# Fitting a helical minibinder to a rubrerythrin domain

The binder covers a stretch of helical surface on a rubrerythrin diiron-binding domain-containing protein from Actinomycetota, where nonpolar and charged side chains lie side by side. It is 63 residues long and meets this surface with two helices.

Target sequence: MMLVEQAYCDALRIAFEFEHNGEVFYRQLIDKVTDPFAKKVLVFLADEEVEHTRKIVAFNDHLLGNGDFDIATECSLDLTDRIQKLVEDRMKSTEKGVEPLADDIDIYDIALTMETRSYELYEKALEEAEDERVETFFRFMVAEEQQHYDLLANSKKYLTDPAYYFAEYGGWIFG

Starting binder: MSKLFKLFLEFTADMWEEVLEIFEKLFRRIPKNSPSSKQVERLKELAEEFVLEFEEIYKEAQQ

The predicted pose of the binder on its target:
């Protein structure tokens, strides 16, 4: 096994723990929010962390010459449609959100910190990568973490100012 | 310990420490006798466990 590939695999092991701990933490946050849409956003993000752990393991195995990981397929998934469906369901719902509690806003701020640091982690890792496969994988992770951040930021804004939210983001997330 | 491994390890520990700082601010605003205070403390304990987890991995890697 080449020393360079082992260094990437060691880093991917930490990335796995990072994403797994994130999933565990998001699932604990679900019971702390009162807004039903915030619960759905947190469930979505927790499920995304699980998918990230699966991809990290599969990519690690690929670097070691074990198993199949099709970078073109695995790293091309676009979250935009899935996020738009989540937002559209909010717009069609007759369920009224409760008034935001300080805890709901603070929970969004915690999640935003987590996603901001996830983005920064993979962005710095991309800068350090010298293997084209690793660059492609980290670039995919950066793009996904950016979309998670945007979902959270928009959801927080919607919670505090629904009319402004739609005027500002009608082109990206629009029901 | 490679540069990338060290980056990931230090960055994740730093992230959970930043989350703990947010909990400290939140804890000061929540009434001490509320159910919310207990919920915030349990989340803080979880984040503390994650910091310790990554610190232990770091210590083992230095050997």
């Amino acid at each position: 096994m080449m020393l360079v590939e082992q260094a990437y695999c060691d880093a991917l092991r930490i990335a796995f723990e990072f994403e797994h701990n994130g999933e565990v933490f998001y699932r604990q946050l679900i019971d702390k929010v009162t807004d039903p849409f915030a619960k759905k956003v947190l469930v979505f993000l927790a499920d995304e962390e699980v998918e990230h752990t699966r991809k990290i393991v599969a990519f690690n195995d690929h670097l070691l010459g074990n198993g199949d990981f099709d970078i073109a397929t695995e790293c091309s998934l676009d979250l935009t449609d899935r996020i738009q469906k989540l937002v559209e369901d909010r717009m069609k719902s007759t369920e009224k959100g409760v008034e935001p509690l300080a805890d709901d806003i603070d929970i969004y701020d915690i999640a935003l910190t987590m996603e901001t640091r996830s983005y920064e982690l993979y962005e710095k890792a991309l800068e350090e990568a010298e293997d084209e496969r690793v660059e492609t994988f980290f670039r995919f992770m950066v793009a996904e973490e950016q979309q998670h951040y945007d979902l959270l930021a928009n959801s927080k804004k919607y919670l505090t100012d629904p009319a402004y939210y739609f005027a500002e983001y009608g082109g990206w997330i629009f029901g | 310990m490679s540069k990338l491994f060290k980056l990931f390890l230090e960055f994740t520990a730093d992230m959970w420490e930043e989350v703990l700082e947010i909990f400290e601010k939140l804890f000061r605003r929540i009434p001490k006798n509320s159910p919310s205070s207990k919920q915030v403390e349990r989340l803080k304990e979880l984040a503390e466990e994650f910091v310790l987890e990554f610190e232990e991995i770091y210590k083992e890697a230095q050997q």

All structures here are computed, and the effect of each substitution is inferred from a predicted interface rather than measured. Each step modifies the baseline, meaning the best design so far.

## 1. Phe8 to Tyr

Binder Phe8, on the first helix, sits among the target's Ala11, Ile14, Ala15, Leu121, Tyr122, Ala125 and Phe138. If you change it to Tyr, predicted binding goes down.

The variant has no reliable pose to inspect. Plausibly, this largely nonpolar pocket lacks room or a partner for the added hydroxyl. Phe8 stays.

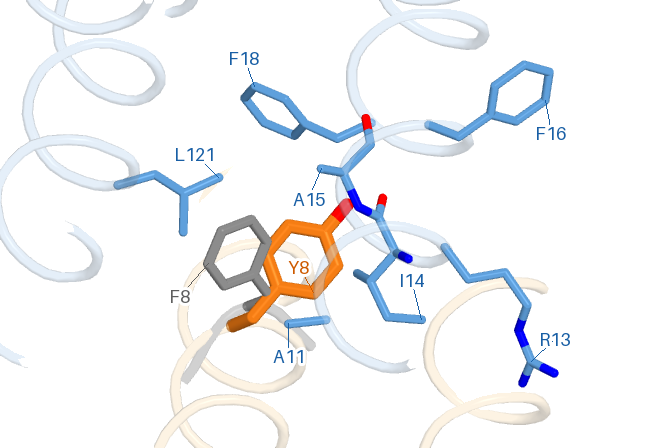
Phe8 to Tyr, overlaid on the baseline pose near target Ala11, Ile14, Ala15 and Leu121, with the old side chain gray, the new one orange and target residues blue. These views use one predicted model apiece and draw its polar contacts as dashes; a bond that most other predictions lack is treated as absent in the text.

## 2. Phe5 to Leu, Gln39 to Phe, Phe50 to Ile

Binder Phe5 rests on target Asp10 and Ile14. On the second helix, Gln39 touches target Lys32, and Phe50 meets target Asn21, Val24 and Phe25. This variant comes with a predicted loss of affinity.

Its placement is uncertain, and the loss cannot be assigned to any one substitution. The baseline stands.

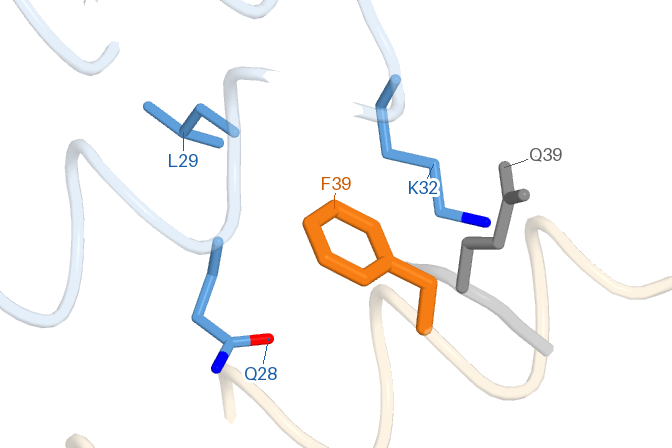
Gln39 to Phe, with target Gln28, Leu29 and Lys32.

## 3. Leu43 to Ala, Leu46 to Phe, Ala47 to Asp

On the binder's second helix, Leu43 contacts target Phe25, Gln28, Leu29 and Lys32, Leu46 contacts target Val24, Phe25 and Gln28, and Ala47 grazes target Phe25. Together, the substitutions are expected to weaken the complex greatly.

No convincing pose emerges. Shrinking one side chain, enlarging another and adding a charge probably spoils the nonpolar fit around target Phe25. None is kept.

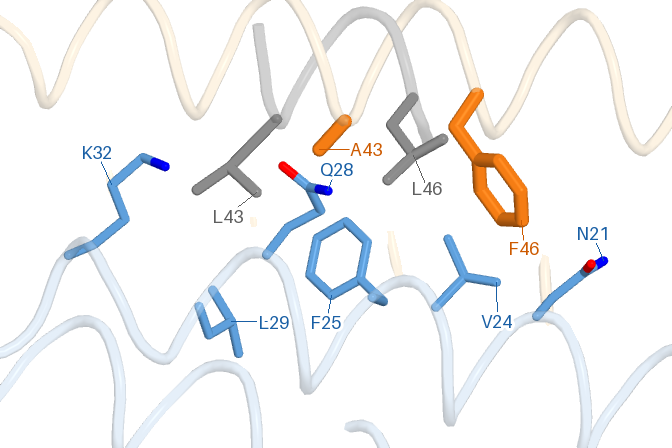
Leu43 to Ala and Leu46 to Phe, overlaid on the baseline pose around target Val24, Phe25, Gln28 and Leu29.

## 4. Phe54 to Tyr

Phe54, further along the binder's second helix, lies against target Glu17. In this binder, Tyr at that position boosts predicted binding.

Tyr54 hydrogen bonds to target Asn21 and to the backbone of target Glu17 and Phe18. The likely benefit is that the ring stays while its new hydroxyl finds polar partners. This becomes the baseline.

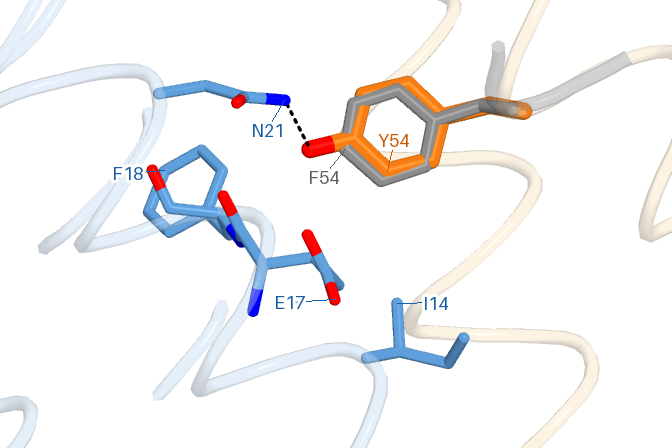
Phe54 to Tyr, with target Glu17, Phe18 and Asn21.

## 5. Phe8 to Ile, Phe11 to Glu, Phe50 to Lys

Binder Phe8 fills its pocket, Phe11 lies along target Arg117, Glu120, Leu121 and Lys124, and Phe50 touches target Asn21 and Phe25. Here the substitutions sharply lower predicted binding.

The binder cannot be placed with confidence. Losing three aromatic rings, two of them to charged groups, presumably removes too much nonpolar packing. The baseline is unchanged.

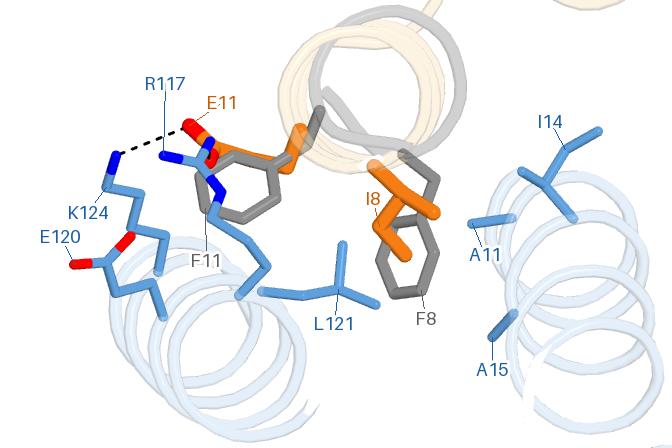
Phe8 to Ile and Phe11 to Glu, with target Ala11, Ile14, Arg117, Glu120 and Leu121.

## 6. Phe8 to Ile

This variant alters only binder Phe8, in the pocket that includes target Ala15, Tyr122 and Phe138. It is predicted to be a weaker binder than the baseline.

Ile8 still touches target Ala11, Ile14 and Leu121 but loses Ala15, Tyr122, Ala125 and Phe138. Being hydrophobic is apparently not enough, as the shorter side chain leaves the pocket underfilled. Phe8 stays.

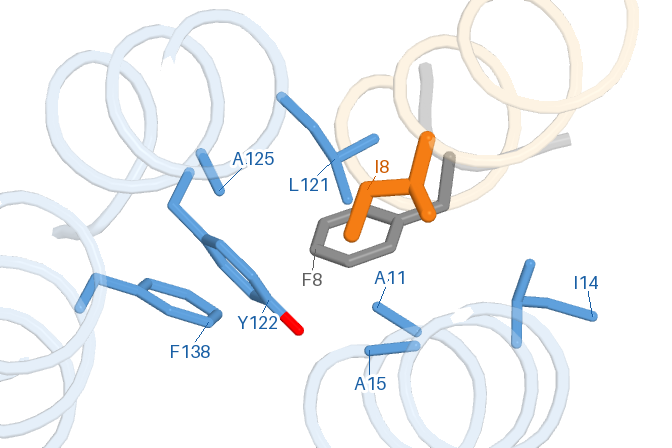
Phe8 to Ile, with target Ala11, Ile14, Ala15, Leu121, Tyr122 and Phe138.

## 7. Leu26 to Ile

Leu26, late in the binder's first helix, leans on target Asp106. If you make it Ile, predicted binding goes up.

Ile26 touches the same residue, so the contacts do not explain the gain. It joins Tyr54 in the baseline.

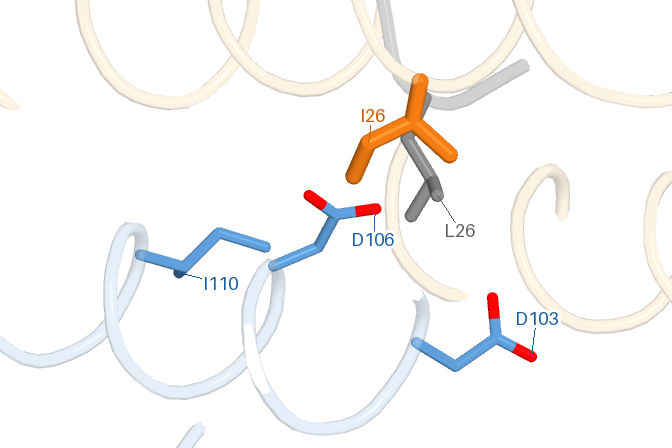
Leu26 to Ile, with target Asp103, Asp106 and Ile110.

## 8. Ile22 to Gln

Binder Ile22, a turn earlier, packs against target Ile110 and Thr113. The Gln variant shows a predicted drop in affinity.

Gln22 keeps both contacts and adds hydrogen bonds to target Thr113 and the backbone of target Asp109. These may not repay the cost of stripping water from an amide beside a nonpolar residue. The baseline keeps Ile22.

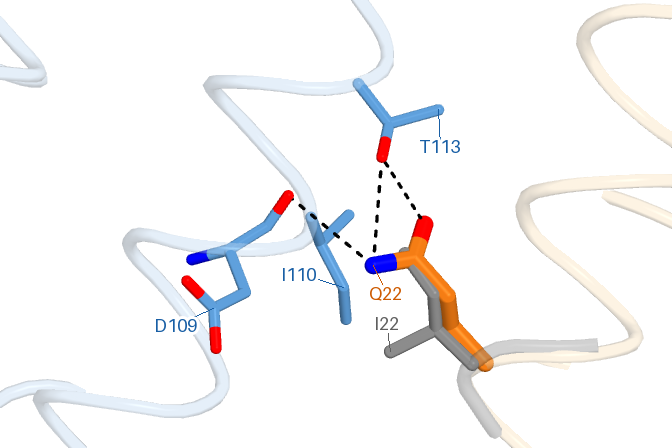
Ile22 to Gln, with target Asp109, Ile110 and Thr113.

## 9. Phe5 to Glu, Leu7 to Lys, Ile26 to Glu

Binder Phe5 touches target Asp10 and Ile14, Leu7 touches target Lys124 and Ala125, and Ile26 touches target Asp106. The combination is expected to weaken the complex severely.

Each new side chain lands near a like charge on the target: Glu5 by Asp10, Lys7 by Lys124 and Glu26 by Asp106. Repulsion and lost nonpolar packing probably outweigh a new salt bridge from binder Lys7 to target Glu128. All three are discarded.

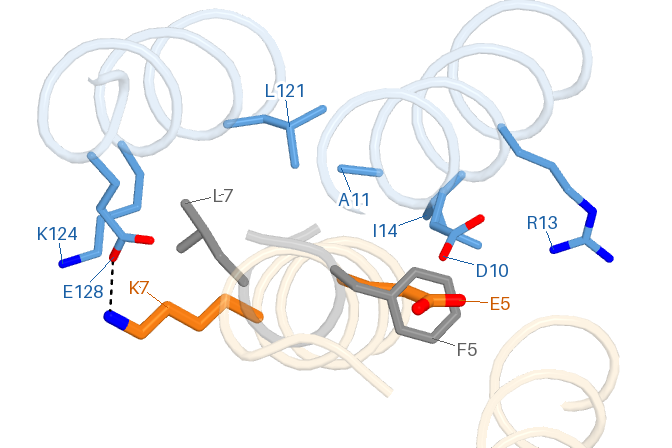
Phe5 to Glu and Leu7 to Lys, with target Asp10, Ile14, Lys124 and Glu128.

## 10. Phe5 to Leu, Met15 to Lys, Val40 to Ile

Binder Phe5 rests on target Asp10 and Ile14, Met15 lies against target Phe18, Met114 and Arg117, and Val40 has no lasting target contact. In this binder, the trio boosts predicted binding.

Leu5 and Lys15 keep their predecessors' partners, and Ile40 stays off the interface. Elsewhere, binder Trp16 picks up target Gly22, and binder Tyr54 packs against target Glu17. Lysine's long hydrocarbon stem can plausibly stand in for methionine, but the source of the gain is unclear. All three carry forward.

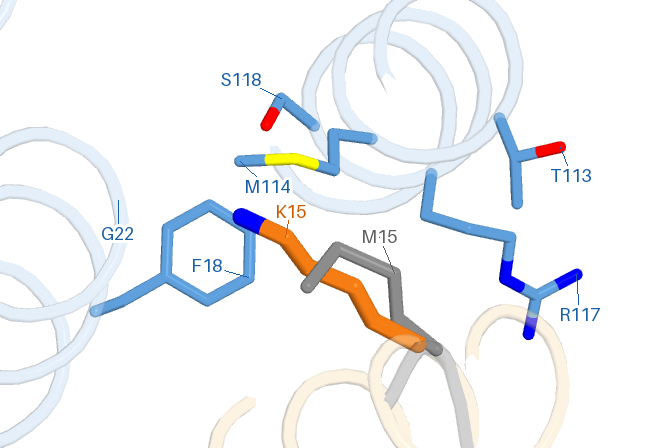
Met15 to Lys, with target Phe18, Met114, Arg117 and Ser118.

## 11. Leu7 to Val, Asp14 to Ile, Ile22 to Gln, Ile57 to Arg

Binder Leu7 touches target Lys124 and Ala125, and Asp14 forms a salt bridge with target Arg117. Binder Ile22 sits on target Ile110 and Thr113, while Ile57 brushes target Ile14. Here the set raises predicted binding.

Binder Arg57 forms a salt bridge with target Glu17, and Gln22 hydrogen bonds to target Thr113. Binder Val7 retains only target Lys124, and the new Ile14 gives up the bridge to target Arg117. Binder Lys15 also gains a hydrogen bond to target Ser118.

Arg57 may help by offsetting the repulsion between target Glu17 and binder Glu53, though it is not tested alone. Gln22 was unfavorable by itself in step 8, so it may be a passenger or depend on its new context. All four enter the baseline.

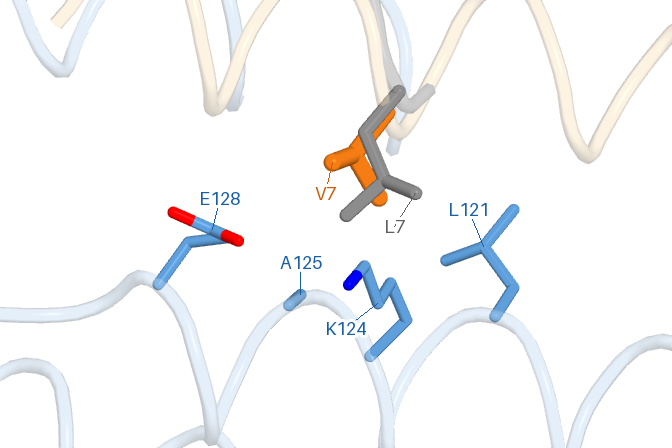
Leu7 to Val, with target Leu121, Lys124, Ala125 and Glu128.

## 12. Leu46 to Glu

Binder Leu46 now packs against target Phe25. The Glu variant is predicted to be the weaker binder.

Glu46 hydrogen bonds to target Gln28 but leaves Phe25, as does binder Ala47. The hydrogen bonds from binder Lys15 to target Ser118 and binder Tyr54 to target Asn21 also disappear. A polar contact seems a poor trade for covering the aromatic ring. Leu46 stays.

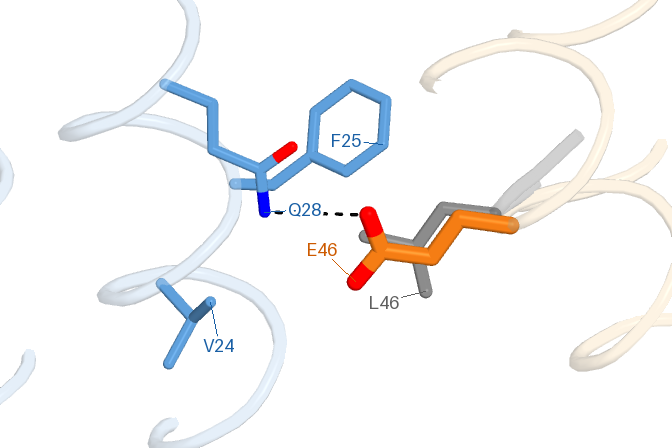
Leu46 to Glu, with target Val24, Phe25 and Gln28.

## 13. Phe8 to Ile

Binder Phe8 has the same pocket partners in the current baseline as at the start. If you swap it for Ile here, predicted binding goes down.

Ile8 reaches target Ala11, Ile14, Leu121 and Ala125 but again misses Ala15, Tyr122 and Phe138. Seeing this in two backgrounds suggests that the pocket needs the full ring. Phe8 is retained.

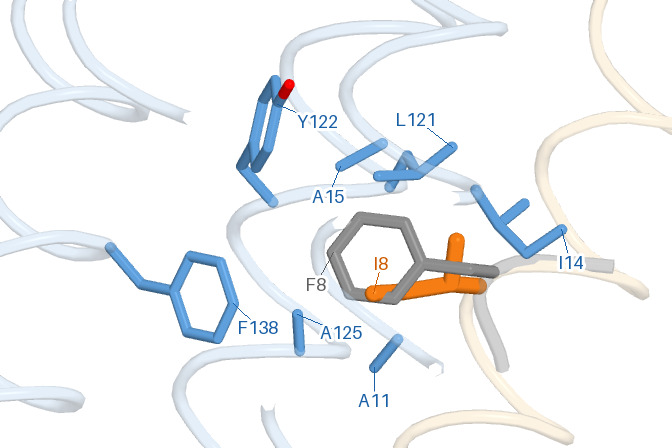
Phe8 to Ile, with target Ala11, Ala15, Leu121, Tyr122, Ala125 and Phe138.

## 14. Leu5 to Ala, Glu18 to Lys, Ile26 to Tyr

Binder Leu5 touches target Asp10 and Ile14, Glu18 forms a salt bridge with target Arg117, and Ile26 meets target Asp106 and Ile110. Predicted affinity for this variant is about level with the baseline.

Binder Ala5 trades target Ile14 for Ala11, Lys18 loses the salt bridge, and Tyr26 leaves target Ile110 while hydrogen bonding to target Asp103. Either these positions are tolerant or the gains and losses cancel. The baseline stands.

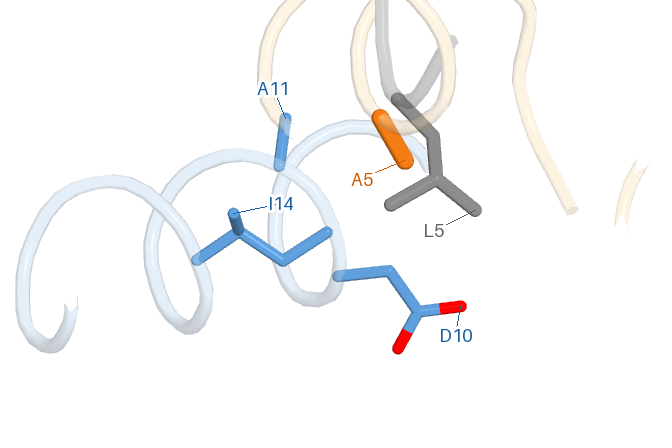
Leu5 to Ala, with target Asp10, Ala11 and Ile14.

## 15. Val7 to Asp, Phe11 to Trp, Ser36 to Thr, Tyr54 to Leu

Binder Val7 touches target Lys124, and Phe11 touches target Leu121 and Lys124. Binder Ser36 skims target Asp103, and Tyr54 hydrogen bonds to target Glu17 and Asn21. These substitutions are expected to weaken the complex greatly.

There is no dependable pose. Leu cannot make Tyr54's side-chain hydrogen bonds, and Trp may crowd the interface, but the causes cannot be separated. Nothing carries forward.

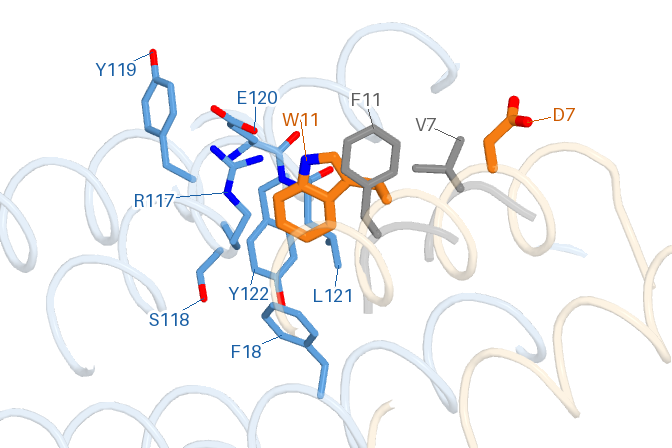
Phe11 to Trp and Val7 to Asp, overlaid on the baseline pose near target Arg117, Glu120 and Leu121.

## 16. Thr12 to Ile

Binder Thr12, in the middle of the first helix, packs against target Phe18. In this binder, Ile at that position strongly reduces predicted binding.

Ile12 still touches target Phe18, while binder Phe8 loses target Tyr122. The larger side chain may nudge the neighboring ring out of its seat, although the contacts hardly account for so large a drop. Thr12 stays.

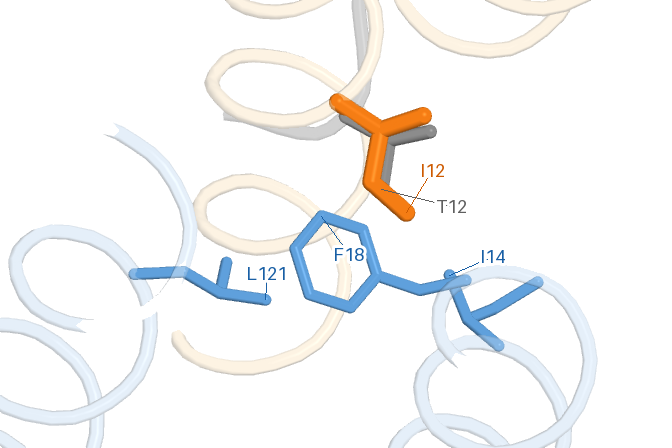
Thr12 to Ile, with target Ile14, Phe18 and Leu121.

## The resulting design

The best design overall comes from step 11. It has a confidently modelled interface and is predicted to bind far better than the start. It carries Leu5, Val7, Ile14, Lys15, Gln22, Ile26, Ile40, Tyr54 and Arg57.

Final binder: MSKLLKVFLEFTAIKWEEVLEQFEKIFRRIPKNSPSSKQIERLKELAEEFVLEYEERYKEAQQ

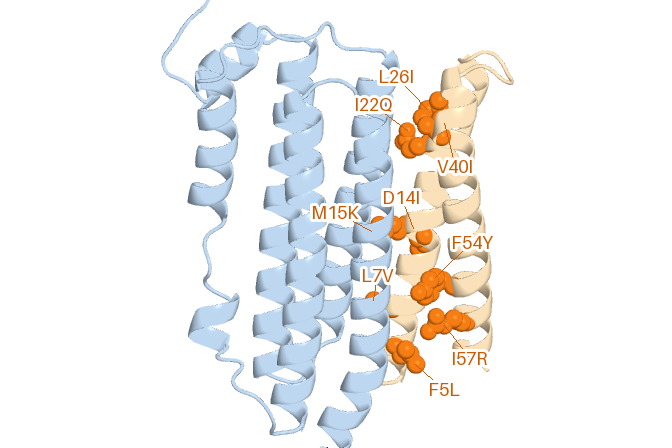
The whole final complex, with the target pale blue, the binder pale orange and side chains that differ from the start as orange spheres.

## What this target wants

The predictions favor Phe at binder position 8, filling the pocket lined by target Ala15, Leu121, Tyr122 and Phe138. Both Tyr and Ile fare worse there, and nearby Thr12 is much preferred to Ile.

They also favor nonpolar cover over target Phe25, supplied by binder Trp16, Val19, Phe23, Leu43, Leu46 and Ala47, though only Leu46 is probed alone. Further along, Tyr54 offers a hydroxyl to target Glu17 and Asn21, and Arg57 pairs with that glutamate, with less direct evidence of benefit. At binder position 26, Ile is preferred to Leu, while position 15 accepts a long side chain such as Lys.

The predictions argue against underfilling the Phe8 pocket, placing like charges beside target Asp10, Asp106 or Lys124, and assuming that a new hydrogen bond will pay for replacing a well-packed hydrophobic side chain.